The surface our nanobody covers is a stretch of strand edged by loops, together with a short helix and the tail of the chain. It mixes aromatic and aliphatic side chains with charged ones, and it belongs to an RCK N-terminal domain-containing protein from Campylobacterales.

Here is the target, possibly one domain of that protein: MLVIGDKLIHFENIFFISSIQDIKNTKANSTLIFNYDEVLLKYVSENSISSAVIVTSIKEAIYANCLNAKYIISNQDLAKEIQKIADNYMFDSKNLAIIKSNDEFEQIAKNEIDGAIYEYLLELSDS

And here is the starting nanobody: EVQLVESGGGLVQTGDSLRLSCAASGSTDDIYIMAWFRQAPGKQRELVARVYNGGGTQYADFAKVRFTISRDTAKQTVYLQMSSLRPEDTAVYYCAVAAYPREYWGQGTQVTVSS

Structure prediction before any mutation:
Amino acid sequence: MLVIGDKLIHFENIFFISSIQDIKNTKANSTLIFNYDEVLLKYVSENSISSAVIVTSIKEAIYANCLNAKYIISNQDLAKEIQKIADNYMFDSKNLAIIKSNDEFEQIAKNEIDGAIYEYLLELSDS
Amino acid sequence: EVQLVESGGGLVQTGDSLRLSCAASGSTDDIYIMAWFRQAPGKQRELVARVYNGGGTQYADFAKVRFTISRDTAKQTVYLQMSSLRPEDTAVYYCAVAAYPREYWGQGTQVTVSS
């Protein structure tokens, strides 16, 4: 099971972006997180930039996988649905469920989801 | 541990501009998100804007046109530029940061917009 954002588990450099212009503010060999956006997704795919795409539907997850996203990120309910599809179609993208703490590791593992990403990388608790 | 100090609040008139500042100190190397929230009397606290470590931004609908969030990474300081202020913008404005593995909140700064 992959884990991104935990204190004990090393993870790659991560930068959250909203536009192509934001890429200049990121380190080389980083993974770029963004909310699903066709322009950003096409750009990172064409330039072989590592991406983690936050999706809100199965359709968006399919596009993210087809356009070579390294990670597909969603809430836990959607991540369970995406994982069934990802396993059936052998997605190269790894599917990540959003978690708040390590207390949730067992539930993610029992649902056979590829991994988890900590919410603090994505949003504050009141947003 | 991160400590947050807000400044720049005060009493202003409708149509005025105001710039809020929030300086983060302490263990600031892993700040992923810096944000402004506000809470008006008797209302729930609500997001105004946030900025990510990659420069991405997100605004509440009421803030999209009139407010601009920015940060100075070297100073670990986040700003909220507010323009065309209205009485409904009257609230306590809170700075917040997401820094591995927790969230930190400032004490708040009062903004009051008179007619």

Every structure and every verdict on binding comes from a computer prediction, with nothing measured. Residues are numbered sequentially along each chain, without an antibody scheme. Each mutant is compared with the parent sequence, meaning the best design so far.

## Mutant 1: CDR2 and CDR3

We begin with Y52->N + N53->K + Y100->R, which the model finds less likely to bind. In the parent sequence, the binder's Y52 rests on target F16 and L122, N53 lies against F15, and Y100 meets D6, K7 and Y120. Each also hydrogen-bonds to target backbone. The mutant cannot be placed reliably. Losing aromatic surface may matter, but we cannot separate the mutations.

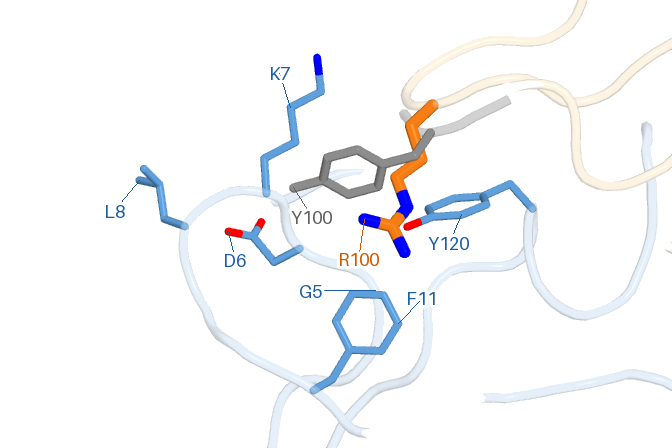
Y100->R near target D6, K7 and Y120, with the old side chain gray, the new one orange and the target blue. The close-ups each come from a single predicted structure, whose polar contacts are dashed; the text goes by what most predictions agree on, which may be fewer bonds.

## Mutant 2: a charge in CDR1

D30->N leaves the modelled chance of binding about the same. Neither the acid nor the amide keeps steady contact with the target, which probably explains the indifference. The parent sequence stays.

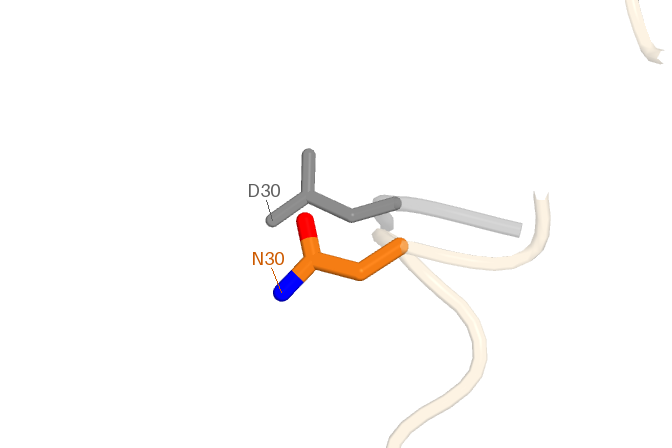
D30->N, with no target residue near enough to draw.

## Mutant 3: tryptophans

With I33->W + A35->S + Y100->W, predicted binding becomes less likely. The binder's I33 sits against target L122, E123 and L124, while A35 only grazes L124. The tryptophans might crowd their sites, but the model offers no trustworthy arrangement to inspect.

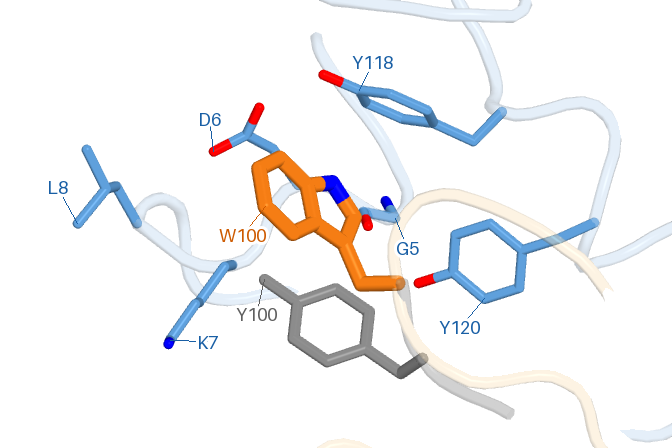
Y100->W beside target D6, K7, Y118 and Y120.

## Mutant 4: nonpolar side chains

G56->V + Q58->L + Y100->F is more likely to bind, by the model, and becomes the parent sequence. Where glycine only brushed the target, V56 now packs against F16, I17 and D22. F100 gives up tyrosine's hydrogen bond to the K7 backbone, but keeps D6, K7 and Y120 and adds G5 and Y118. Position 58 has no lasting contact either way.

There are costs. The binder's N53 and G54 lose their hydrogen bonds to target F16, I33 leaves L122, and E103 comes near the like-charged target E119. The added packing plausibly outweighs these, though no single mutation can claim the credit.

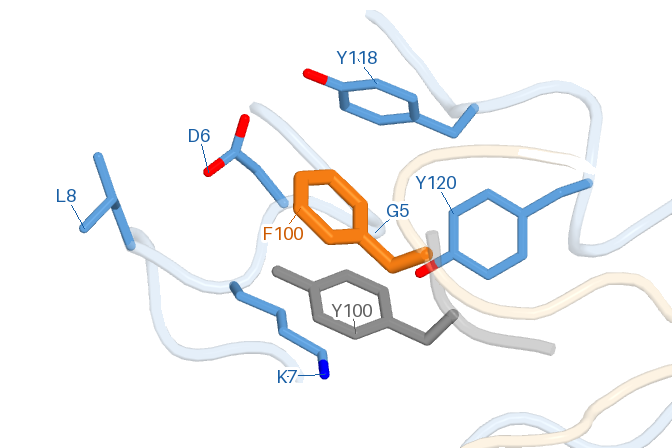
Y100->F among target G5, D6, K7, Y118 and Y120.

## Mutant 5: a glycine in CDR2

G54->L makes binding less likely in the model. Glycine skims target F15 and N25, whereas leucine presses on F15. The binder's Y32 gains a hydrogen bond to the target I14 backbone, but N53 loses its own packing on F15. Perhaps leucine displaces its neighbour, or the turn needs glycine's flexibility.

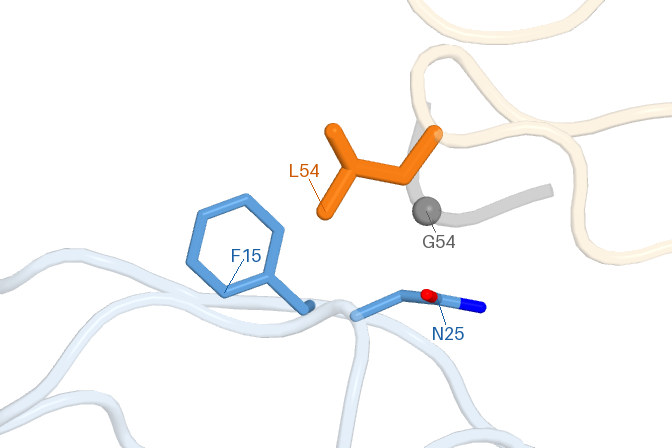
G54->L next to target F15 and N25.

## Mutant 6: an amide and acids

The model rates L58->N + A99->D + R102->E less likely to bind. The binder's A99 had a faint contact with target Y120, and none of the new side chains holds on to the target. V56 also loses target D22. Added negative charge may suit this acidic target poorly, but the contacts explain little.

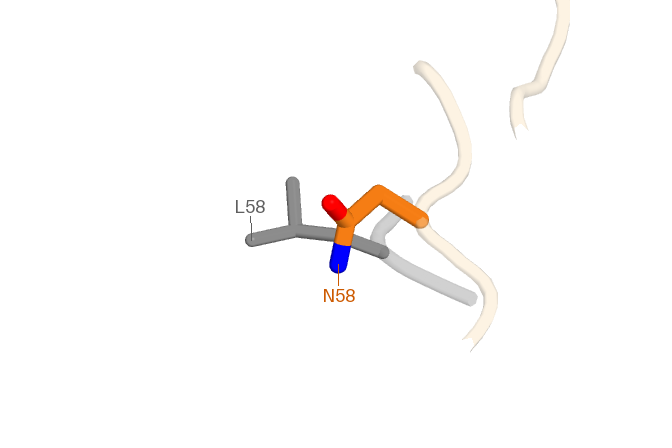
L58->N, with no target residue within drawing range.

## Mutant 7: histidine and threonines

Y52->H + N53->T + A96->T also lowers the predicted likelihood of binding. The binder's Y52 spanned target F16 and L122 and hydrogen-bonded to the L122 backbone. The shorter histidine rests on F15 instead, which T53 now hardly reaches. Position 96 still grazes L124, and V56 loses I17. I suspect the missing tyrosine bridge, though it is not tested alone.

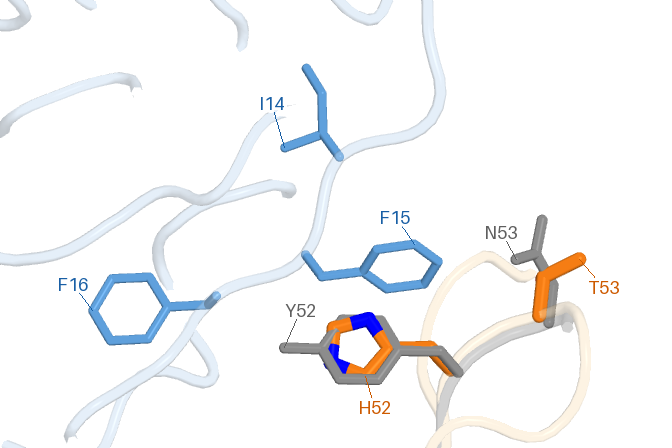
Y52->H + N53->T by target I14, F15 and F16, with the old binder laid onto the new pose.

## Mutant 8: CDR1 and CDR3

Y32->Q + A98->K + F100->Y is far less likely to bind, the model says. In the parent sequence all these binder positions lean on target Y120, with Y32 also on L121 and A98 on L124. No dependable pose emerges for the mutant. Removing a ring and putting a long, charged lysine in alanine's place could both disturb this hydrophobic cluster.

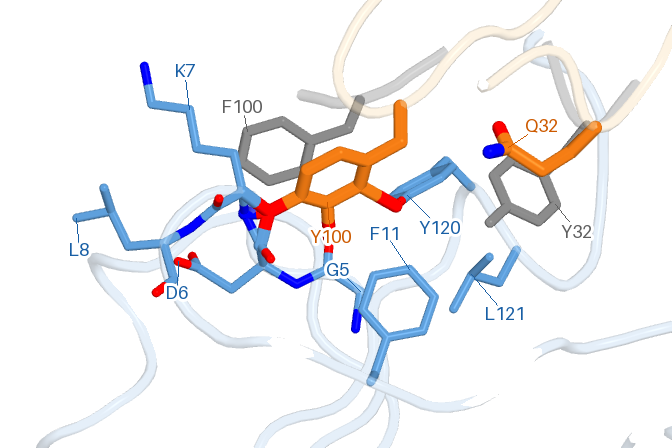
F100->Y + Y32->Q around target D6, K7, Y120 and L121.

## Mutant 9: CDR1 and CDR2

For I33->Y + R50->I + N53->S, the computed chance of binding falls sharply. The parent sequence has I33 on target E123 and L124, R50 in a salt bridge with E123, and N53 on F15. Isoleucine cannot form that salt bridge, and tyrosine may be too bulky at 33. With the mutant's placement uncertain, these remain guesses.

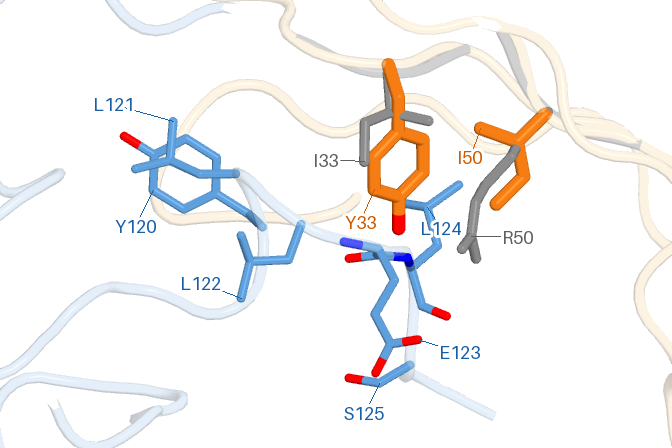
I33->Y + R50->I near target L122, E123 and L124, with the mutant laid onto the earlier design's pose.

## Mutant 10: an arginine in CDR3

R102->G comes out more likely to bind in the model, and we carry it forward in the parent sequence. Arginine had no stable contact, and glycine only brushes target Y120, so contacts hardly account for the gain. Glycine may let CDR3 bend more comfortably.

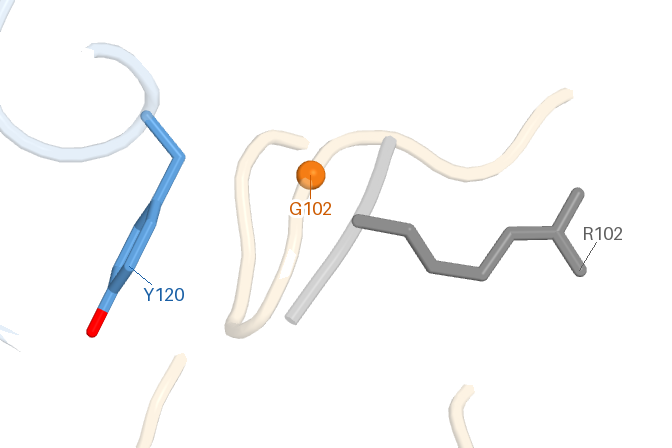
R102->G near target Y120.

## Mutant 11: similar chemistry, different lengths

By the model, I33->V + N53->Q + V97->L is much less likely to bind. The shorter V33 keeps target L124 but loses E123. The longer Q53 gives up asparagine's hydrogen bond to the I14 backbone and its packing on F15. Position 97 stays in marginal contact with L124. These mutations look conservative, yet the lost contacts suggest that exact reach matters.

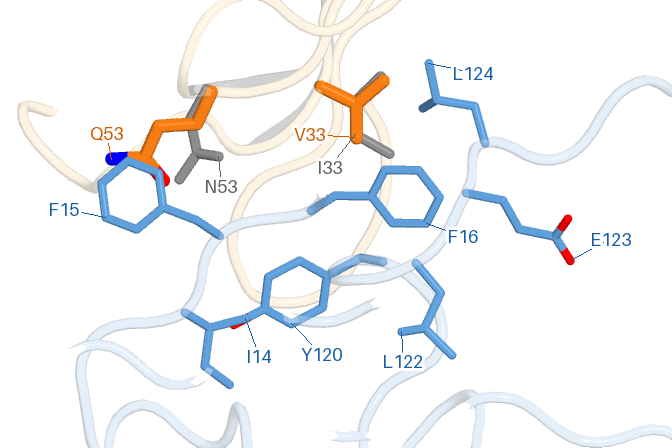
I33->V + N53->Q with target I14, F15, E123 and L124.

## Mutant 12: a position in each loop

I33->M + R50->H + F100->W reduces the modelled chance of binding. M33 keeps target E123 and L124, and H50 packs on E123, which arginine only grazes in this parent sequence. W100 hydrogen-bonds to the D6 backbone and lies on K7 and F11, leaving Y118 and Y120. The binder's Y32, G54 and P101 gain contacts, but E103 loses its hydrogen bonds to target S125. The new contacts apparently fail to repay those losses.

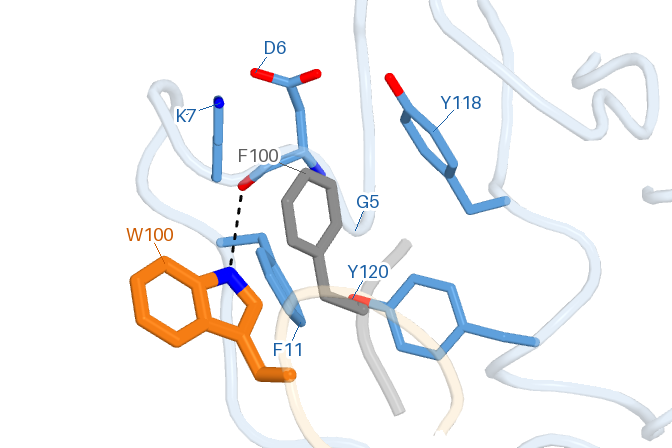
F100->W amid target D6, K7, F11, Y118 and Y120.

## Mutant 13: a proline in CDR3

P101->Y gives a nanobody the model considers less likely to bind. Proline lightly touches target K100, Y118 and Y120. Tyrosine does much more, packing on D6, K7 and Y118 and hydrogen-bonding to D6 and the K7 backbone. But the binder's F100 loses Y118. The rings may compete, or proline may have been holding the loop in shape.

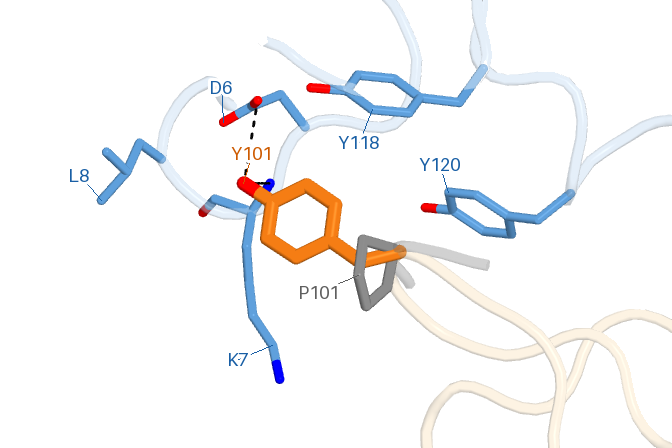
Y101, from P101->Y, beside target D6, K7 and Y118.

## Mutant 14: the base of CDR3

After A96->Y, predicted binding is far less likely. Alanine grazes target L124, tyrosine grazes Y120, and the nanobody shifts. The binder's I33 loses E123 and L124. Y32 trades Y120 for I14, and both it and Y52 find new hydrogen bonds to target backbone. The ring seems too large for the original fit.

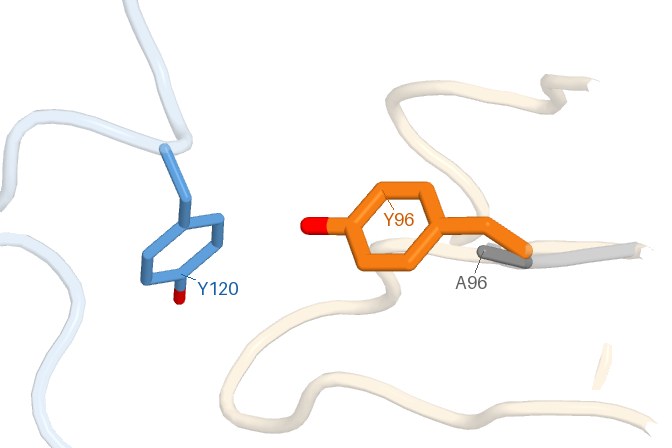
A96->Y near target Y120, with the old binder laid onto the new pose.

## Mutant 15: polar side chains

G54->N + V56->S + F100->Y is much less likely to bind, according to the model. S56 leaves valine's site on target F16, I17 and D22 for F15, while N54 settles on F15 and K27. Y100 keeps phenylalanine's partners, which points suspicion toward CDR2. The nanobody shifts, giving its D30 and Y32 new contacts, but Y52 loses target F16 and its hydrogen bond to L122, and I33 loses E123.

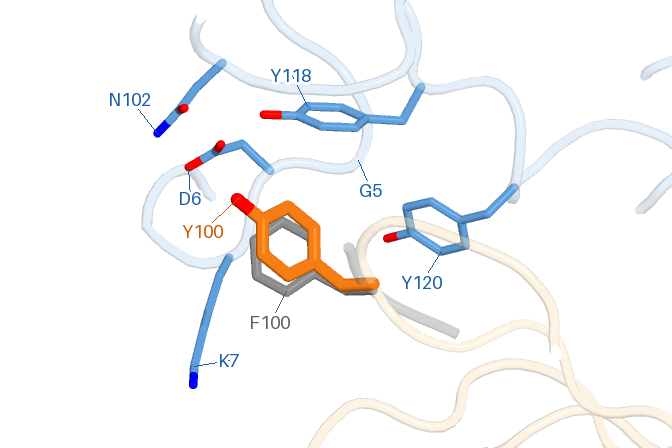
F100->Y alongside target D6, K7, Y118 and Y120.

## What this surface asks for

The best design is mutant 10, carrying G56->V + Q58->L + Y100->F + R102->G. The model finds it far more likely to bind than the start, with moderate confidence in its interface.

Its sequence is: EVQLVESGGGLVQTGDSLRLSCAASGSTDDIYIMAWFRQAPGKQRELVARVYNGGVTLYADFAKVRFTISRDTAKQTVYLQMSSLRPEDTAVYYCAVAAFPGEYWGQGTQVTVSS

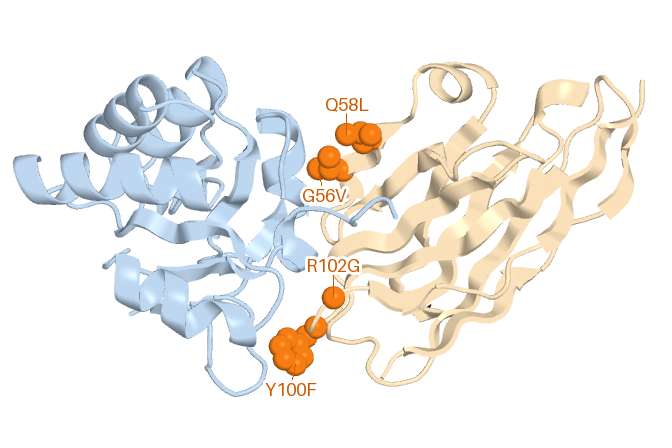
The whole final complex, with the target pale blue, the binder pale orange and side chains that differ from the start as orange spheres.

The predictions favor hydrophobic cover for the target's helix and tail: binder Y32 on Y120 and L121, a small A98 on Y120 and L124, I33 and F37 on L124, and F100 between D6, K7, Y118 and Y120. Along the strand, they favor a tyrosine at 52 bridging F16 and L122, and a compact, nonpolar V56 on F16 and I17. The polar anchors are binder N53, bonded to the target I14 backbone, and E103, bonded to S125. Much of this rests on grouped mutations or on residues never varied.

Single mutations give firmer guidance. The predictions favor glycine at binder positions 54 and 102, alanine at 96 and proline at 101. They argue against bulky replacements at 54, 96 and 101, where new contacts come at the expense of established ones.